Mutations in a Minibinder against a HIT Domain-Containing Protein from Mortierella

The target is a HIT domain-containing protein from Mortierella, and the binder is a minibinder of 63 residues.

Target sequence: MRHWHDDDNIIITDAYPKAKVHMLVLPRKPVDKVTDLVGEAGIRTVEGLIRVATTLMGTLKAENAYLDFKMGFHVIPSMRQLHLHVISQDFCSPYLRNAQHWNSFNTRFFIPPEEVIKTIREKGSFQKTAEELNTYGRMKKITMVCNQCSQAIKSVPMLHHHLSDHFTHKVKALTRM

Starting binder sequence: RIVTVFVFVIRGDGFRFVLFSFDADDDDDDDDDDDDDGRDAERQLLLELLLDNWDEFLRRLRR

Computed backbone of the complex, before any changes:
């Protein structure tokens, strides 16, 4: 791979990464948010992001054998300019500081890009009603549930310890192979 | 407090550079509840600066 950008898209690190690896893939052209995407132009925008993110994930996985990755959009983003998250599933980061951080990646708030394409094809856009947006907002505040074992976690310090244990066991299991 | 964002351009030879240092503290000592809004405003500003200057950043990477 010679470039991790193309004429239309760029890759950056998140300034406050919520996992061991947390990258953003963005279009160069102005696009505020995923719910603004309409029609075939919207689909082409997401397809371009997926192509870049898929190549990125392949390289990241090859360099980080103990990490698993997912890509997705936040349905209600915290900053303007459309960005596709590429994030490792360990979530072992001091910048993960509250339940809203966790739930933004570990509930339906985190939308796979293929679902965005499917919705635009079926409905013409990825627009959400006010009621739908309120439902997504509530998802950020639910009890944290571990993404690996489904255990309910009562506090962020407990979550950090719990996730660290998972990562340690994963490393030990893989080094025995 | 200094915030640093890396821009990754990966080639056969591997390349990156550090783009922005930014003092995030405009008020007295941090309250944890306030940090998320300030951090998101920082992320927004850094992103706008990067996008506005992307061609210049590409020229710097090619050295």

The structures and binding effects described here all come from computation, and only experiments could confirm them.

The first trial made three mutations in the binder's long helix: arginine 39 to glutamate, alanine 41 to glutamate and arginine 60 to methionine. The modelled interaction stayed about the same, so the starting design remained the parent sequence. Neither version could be placed on the target with any confidence, so the contacts of these residues are unknown before and after. The first two mutations made the helix more acidic and the third removed a positive charge, but nothing in the models says what those changes met on the target.

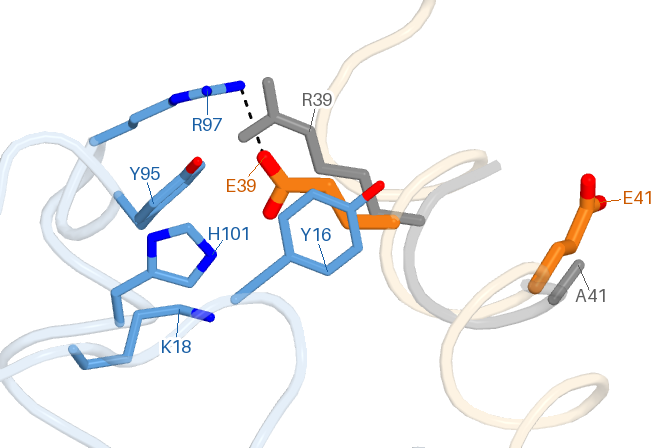
Arginine 39 to glutamate and alanine 41 to glutamate, with the old side chains in gray, the new ones in orange and the target's Tyr16, Lys18, Tyr95, Arg97 and His101 in blue. In every panel, a dashed line is a polar contact in that particular model; a bond that most other predictions lack is treated as absent in the text.

The next trial changed arginine 11 to lysine in the binder's first strand, and leucine 47 to glutamate and glutamate 48 to aspartate in the helix. The modelled interaction got weaker, and the parent sequence was kept. Again there was no reliable placement on either side of the comparison. The largest chemical change was at 47, where a greasy side chain became a charged one. That would be costly if the position faced a greasy part of the target, but these models could not show whether it did.

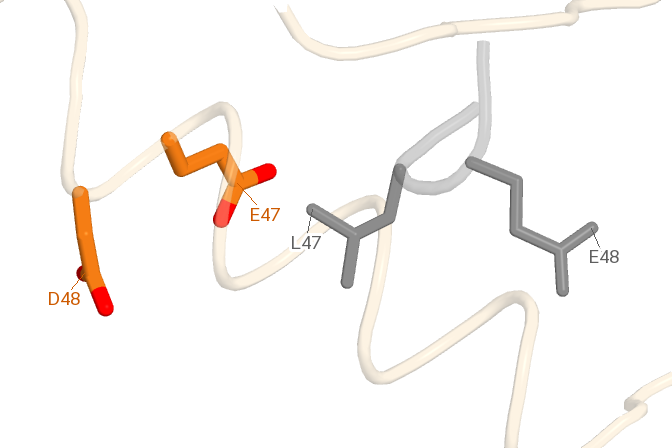
Leucine 47 to glutamate and glutamate 48 to aspartate, with the old binder laid onto the new pose and no target residue close enough to be drawn.

Another trial combined valine 3 to isoleucine in the first strand with aspartate 40 to proline and arginine 43 to asparagine in the helix. The modelled interaction weakened, and the mutations were dropped. With no trustworthy pose for either version, contacts cannot explain the result. Proline fits poorly inside most helices, so the mutation at 40 may have disturbed the binder itself, though the trial does not separate it from the other two.

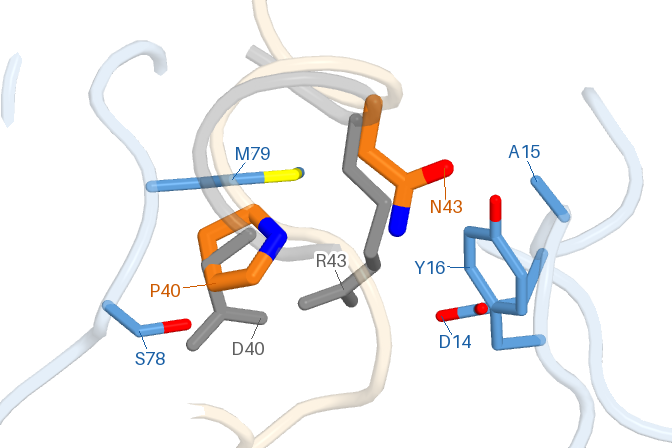
Arginine 43 to asparagine and aspartate 40 to proline, shown with the target's Asp14, Ala15, Tyr16, Ser78 and Met79.

Then came phenylalanine 6 to tryptophan in the first strand, aspartate 32 to asparagine in the loop before the helix, and arginine 43 to lysine. The modelled interaction was essentially unchanged, and the parent sequence stood. Lysine keeps the positive charge of arginine, and tryptophan is still a large aromatic, so two of the three were conservative. The binder's position on the target remained uncertain, leaving no contacts to compare.

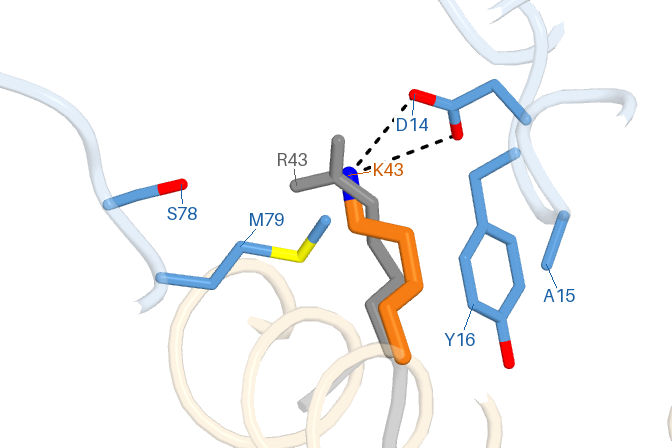
Arginine 43 to lysine, shown with the target's Asp14, Ala15, Tyr16, Ser78 and Met79.

The following trial altered the same loop position and two helix positions: aspartate 32 to glutamate, arginine 43 to methionine and leucine 47 to phenylalanine. The modelled interaction became much stronger, and all three mutations were carried into a new parent sequence. The binder now had a confident placement. Its Phe47 lay against the target's Ile12, Leu24, Leu26, Met79, Gln81 and His83, while its Met43 sat against Asp14, Ala15, Tyr16 and Met79. Glu32 made no lasting contact. The gain probably came from larger or greasier side chains meeting a largely greasy surface, but the trial does not divide the credit between 43 and 47.

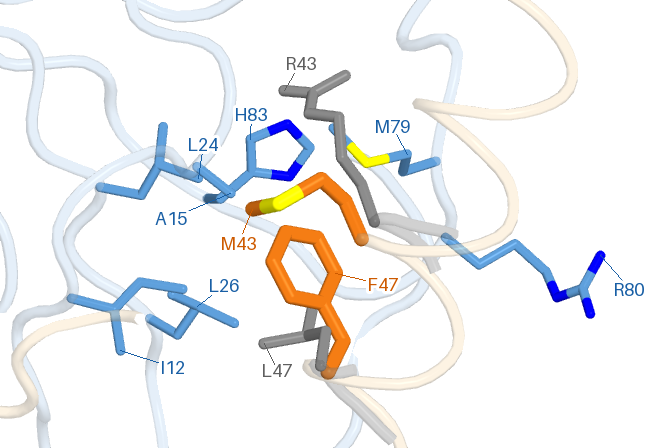
Arginine 43 to methionine and leucine 47 to phenylalanine, shown with the target's Ile12, Ala15, Leu24, Leu26, Met79, Arg80 and His83.

From that parent, phenylalanine 15 in the second strand was changed to methionine, and in the helix aspartate 40 became arginine and methionine 43 became leucine. The modelled interaction got much weaker, and the parent sequence was retained. In the parent, the binder's Phe15 had rested against the target's Ile11, Thr55, Leu56 and Thr59, Asp40 had hydrogen-bonded to Ser78, and Met43 had covered Asp14, Ala15, Tyr16 and Met79. The variant lost its confident placement altogether. Methionine and leucine are both still greasy, so greasiness alone does not explain the loss. Losing the aromatic ring at 15 or reversing the charge at 40 may have mattered more.

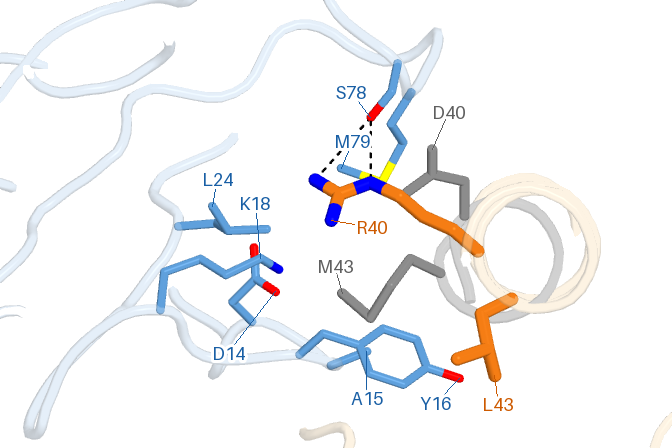
Methionine 43 to leucine and aspartate 40 to arginine, shown with the target's Asp14, Ala15, Tyr16, Lys18, Leu24, Ser78 and Met79.

The next set was phenylalanine 6 to lysine in the first strand, with glutamate 42 to valine and leucine 51 to methionine in the helix. The modelled interaction got stronger, and the three mutations joined the parent sequence. At position 6 the contacts with the target's Thr13 were the same before and after, including a pairing between the two backbones, which a new side chain need not disturb. Glu42 had hydrogen-bonded to the target's Tyr16, and Val42 packed against it instead. Met51 kept the contacts with Arg28 and Gln81 and added Pro30. The extra greasy contact along the helix may have helped, but no single mutation can be credited.

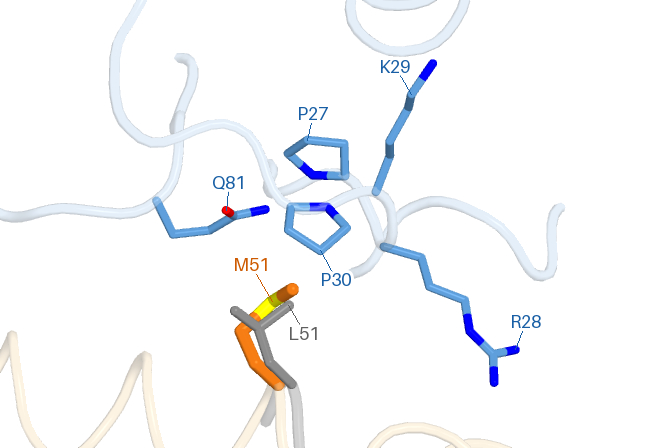
Leucine 51 to methionine, shown with the target's Pro27, Arg28, Lys29, Pro30 and Gln81.

Phenylalanine 15 was next changed to tryptophan, together with leucine 50 to phenylalanine and aspartate 55 to leucine in the helix. The modelled interaction weakened greatly, and the parent sequence did not change. Phe15 had been packed among the target's Ile11, Thr55, Leu56 and Thr59, Leu50 had touched Ile12, and Asp55 had formed a salt bridge with Arg28. No reliable pose survived. Leucine cannot pair with Arg28, which is one likely cost, while the bulkier aromatics at 15 and 50 may have added others.

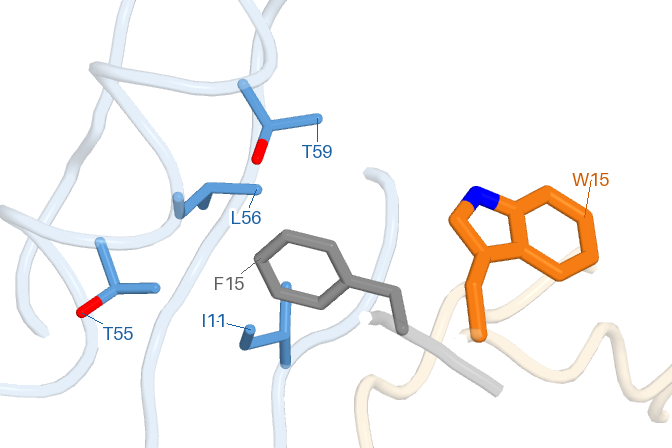
Phenylalanine 15 to tryptophan, laid onto the earlier design's pose, with the target's Ile11, Thr55, Leu56 and Thr59.

Three positions near the start of the helix followed: aspartate 36 to glutamate, arginine 39 to tryptophan and aspartate 40 to serine. The modelled interaction was much weaker, and the parent sequence held. This time the binder was still placed, but in a shifted pose. Asp36 had hydrogen-bonded to the target's Asn98 and His101, whereas Glu36 only grazed His74 and Ser78. Arg39 had packed against Tyr16, Tyr95 and Arg97, and Trp39 moved to Leu24 and Met79. Asp40 lost its hydrogen bond to Ser78. Val42 and Met43 also came away from Tyr16. The greasy contacts gained by tryptophan apparently did not make up for the polar ones given up.

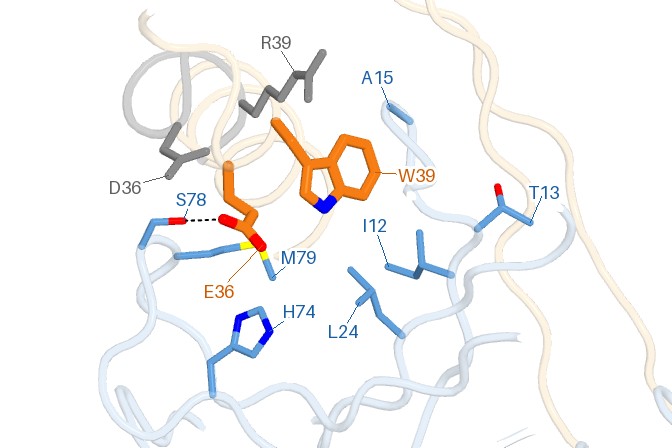
Arginine 39 to tryptophan and aspartate 36 to glutamate, with the old binder laid onto the new pose, beside the target's Ile12, Thr13, Ala15, Leu24, His74, Ser78 and Met79.

Another trial changed valine 5 to leucine and phenylalanine 8 to tyrosine in the first strand, and arginine 39 to tyrosine in the helix. The modelled interaction became far weaker, and none of the mutations was kept. In the parent, the binder's Val5 touched the target's Ala15, Phe8 packed on Ile11 and Met23 while its backbone paired with Ile11, and Arg39 lay near Arg97, a neighbor of like charge. Tyrosine at 39 removed that charge clash, yet the confident pose was lost. The earlier contacts do not show which mutation was to blame.

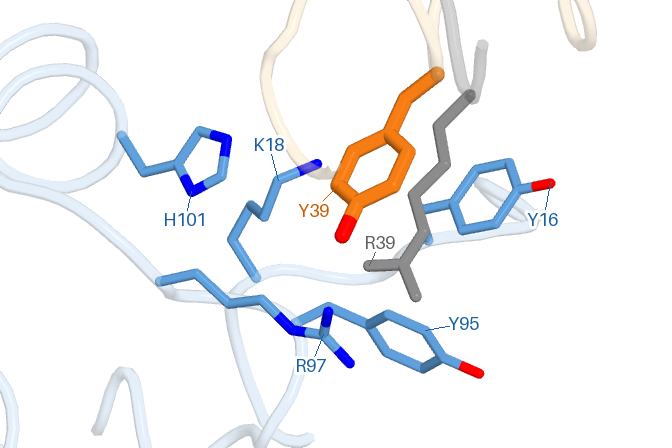
Arginine 39 to tyrosine, shown with the target's Tyr16, Lys18, Tyr95, Arg97 and His101.

Next, three helix positions changed: leucine 46 to glutamate, phenylalanine 47 to isoleucine and methionine 51 to arginine. The modelled interaction fell sharply, and the parent sequence stayed in place. Leu46 had sat on the target's Ile12, Phe47 on Ile12, Leu24, Leu26, Met79 and His83, and Met51 on Arg28, Pro30 and Gln81. The variant had no dependable pose. The mutations placed a negative charge where Ile12 had been met by a greasy side chain and a positive one near Arg28, both probably unfavorable.

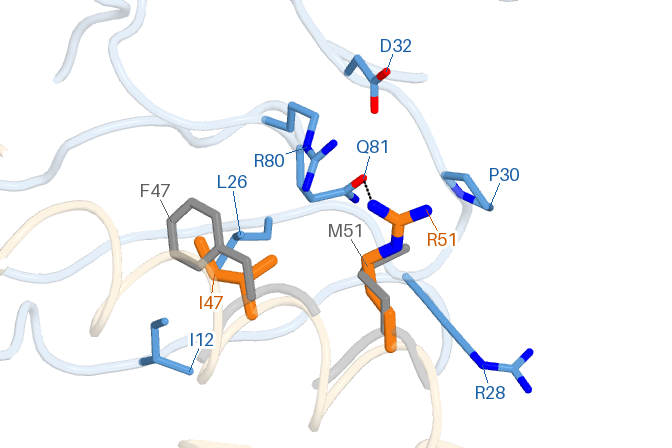
Phenylalanine 47 to isoleucine and methionine 51 to arginine, shown with the target's Ile12, Leu26, Arg28, Pro30, Asp32, Arg80 and Gln81.

Valine 7 in the first strand was then changed to threonine, along with phenylalanine 47 to tyrosine and methionine 51 to asparagine. The modelled interaction was again much weaker, and the parent sequence was unaltered. Val7 had packed against the target's Ile10 and Ile12, and Phe47 and Met51 had made the contacts just described. Confidence in the placement disappeared. All three replacements are more polar than what they replaced, a probable handicap against this greasy surface.

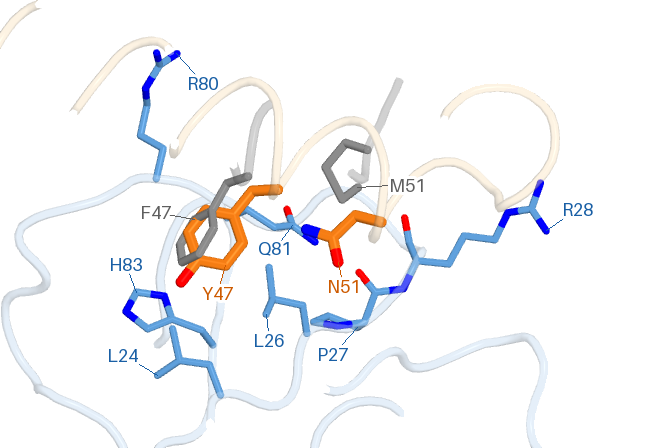
Phenylalanine 47 to tyrosine and methionine 51 to asparagine, laid onto the earlier design's pose, with the target's Leu24, Leu26, Pro27, Arg28, Arg80, Gln81 and His83.

The next combination was valine 9 to histidine in the first strand, with valine 42 to isoleucine and glutamine 44 to leucine in the helix. The modelled interaction dropped a long way, and the parent sequence was kept. Val9 had made only light contact with the target's Asp6, Asn9 and Ile10, and Val42 had packed on Tyr16. The side chain of Gln44 had hydrogen-bonded to the backbone of Arg80, something leucine cannot do. That loss may have contributed to the missing pose, but the other two mutations cannot be excluded.

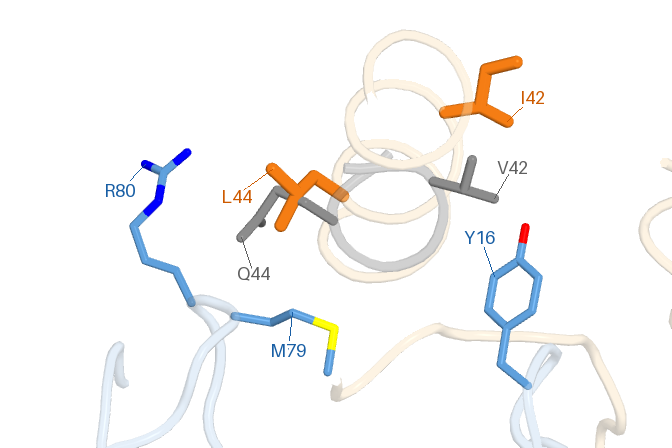
Glutamine 44 to leucine and valine 42 to isoleucine, laid onto the earlier design's pose, with the target's Tyr16, Met79 and Arg80.

Three charged helix residues came next: arginine 39 to glycine, glutamate 48 to lysine and aspartate 55 to asparagine. The modelled interaction became much weaker, and the parent sequence remained. Here the variant's contacts could be read. Gly39 barely reached the target's Tyr16, Lys48 had no lasting partner where Glu48 had bridged Arg80, and Asn55 only brushed Arg28, which Asp55 had held in a salt bridge. Asp36 also lost its hydrogen bond to Asn98. Removing two acids that faced target arginines is the likeliest cause.

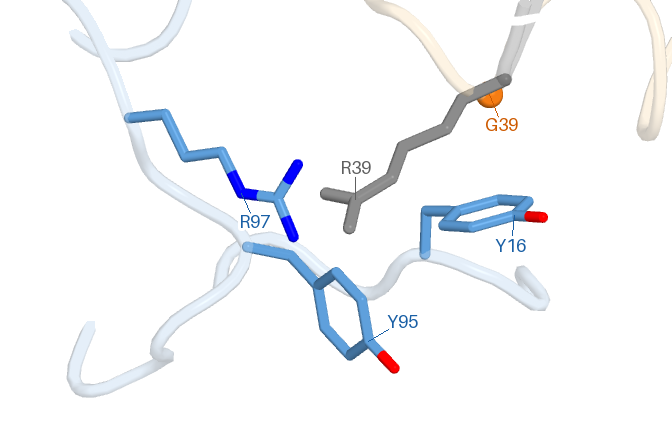
Arginine 39 to glycine, shown with the target's Tyr16, Tyr95 and Arg97.

The following trial paired valine 7 to isoleucine in the first strand with glutamine 44 to tyrosine and arginine 62 to histidine in the helix. The modelled interaction weakened severely, and the parent sequence was left as it was. Val7 had packed on the target's Ile10 and Ile12, Gln44 had bonded to the backbone of Arg80, and Arg62 had formed a salt bridge with Asp7. None of this could be traced in the variant, which had no confident pose. Histidine is often uncharged, so it may have been a poorer partner for Asp7, but the bulkier side chains at 7 and 44 are equally open to suspicion.

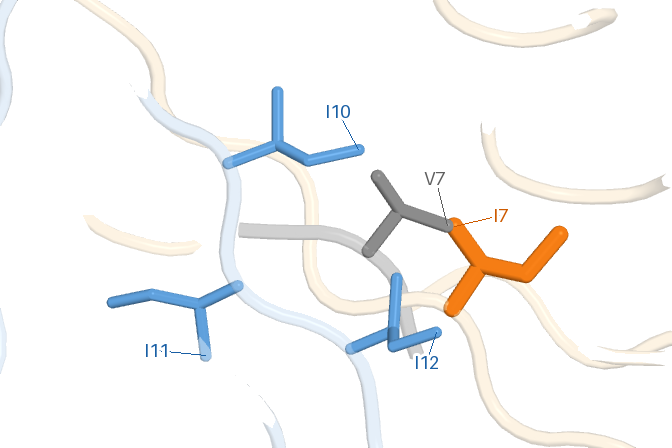
Valine 7 to isoleucine, shown with the target's Ile10, Ile11 and Ile12.

Isoleucine 10 in the first strand was then changed to leucine, with arginine 39 to glutamate and leucine 58 to isoleucine in the helix. The modelled interaction got stronger, and the three mutations entered the parent sequence. Ile10 had packed on the target's Trp4, Val52 and Thr55; Leu10 gave those up, but its backbone paired with that of Asp6. Glu39 still touched Tyr16 and now formed a salt bridge with Arg97, where arginine had set like charges side by side. Ile58 kept Asp7 and added the target's Ile10. The better charge match at 39 is a sensible part of the explanation, though not an isolated one.

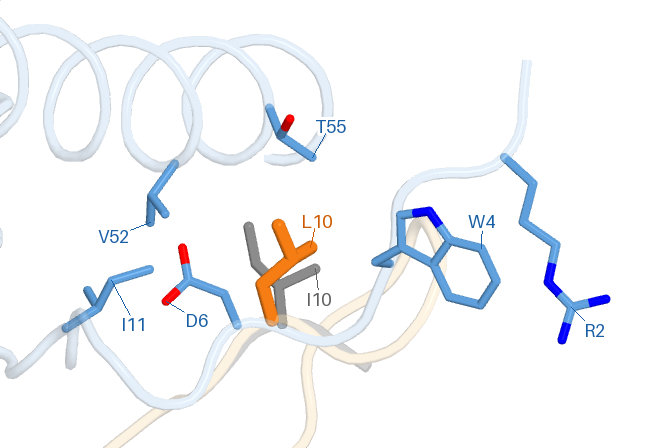
Isoleucine 10 to leucine, shown with the target's Trp4, Asp6, Ile11, Val52 and Thr55, and with the binder's own Arg2.

Valine 5 to proline, aspartate 36 to arginine and isoleucine 58 to threonine made up another trial. The modelled interaction became far weaker, and the parent sequence was retained. Val5 had touched the target's Ala15, Ile58 had packed on Asp7 and Ile10, and Asp36 had bridged Arg97 while hydrogen-bonding to Asn98 and His101. The confident placement vanished. Arginine at 36 would bring a positive charge toward Arg97, a likely source of repulsion.

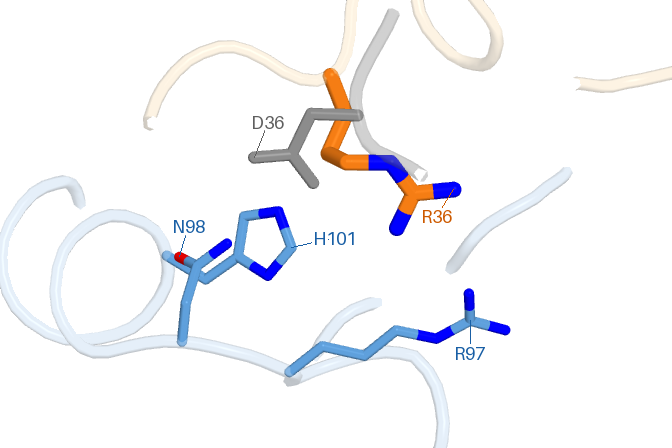
Aspartate 36 to arginine, shown with the target's Arg97, Asn98 and His101.

A further trial changed valine 7 to glutamate in the first strand, glycine 12 to lysine in the turn after it, and glutamate 48 to leucine in the helix. The modelled interaction was much weaker, and the parent sequence stood. Val7 had packed on the target's Ile12, the backbone of Gly12 had hydrogen-bonded to His5, and Glu48 had bridged Arg80. The variant had no reliable pose. A charge facing Ile12 and the loss of one facing Arg80 both look unfavorable, and the trial cannot rank them.

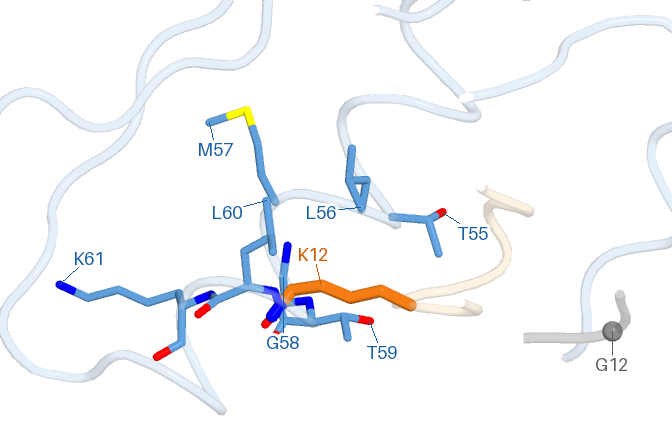
Glycine 12 to lysine, laid onto the earlier design's pose, with the target's Thr55, Leu56, Met57, Gly58, Thr59, Leu60 and Lys61.

The run ended there. Its best design was the parent sequence that gained leucine 10, glutamate 39 and isoleucine 58, on top of the mutations kept earlier at 6, 32, 42, 43, 47 and 51. Its modelled interaction was much stronger than that of the starting design.

Final binder sequence: RIVTVKVFVLRGDGFRFVLFSFDADDDDDDDEDDDDDGEDAVMQLLFELLMDNWDEFIRRLRR

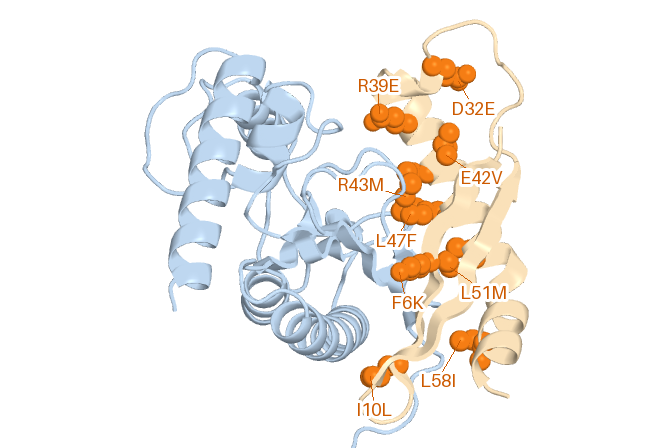
The whole final complex, with the target in pale blue, the binder in pale orange and the side chains that differ from the start as orange spheres.

Taken together, the predictions favor a binder that covers the target's greasy strands and meets its arginines with acids. The greasy center is carried by Phe47, over the target's Ile12, Leu24, Leu26, Met79 and His83, with Met43, Leu46, Leu50 and Met51 around it. Phenylalanine was the best side chain tried at 47; leucine, isoleucine, tyrosine and glutamate all belonged to weaker designs. Phe15 seems to need its size and shape, since methionine and tryptophan both came with a lost pose. In the first strand, Val5, Val7 and Phe8 are best left alone, and backbone pairing with the target matters there as well, which may be why position 6 tolerated lysine.

Around that center, the predictions favor acids at 36 and 39 near Arg97, at 48 near Arg80 and at 55 near Arg28. Length may count too, because glutamate at 36 accompanied a shifted pose. Gln44 is worth keeping for its hydrogen bond to the backbone of Arg80. What to avoid is positive charge beside those arginines, and charged or more polar side chains against the isoleucines and leucines. Because mutations were always made in threes, these lessons about single positions remain inferences, best tested one mutation at a time.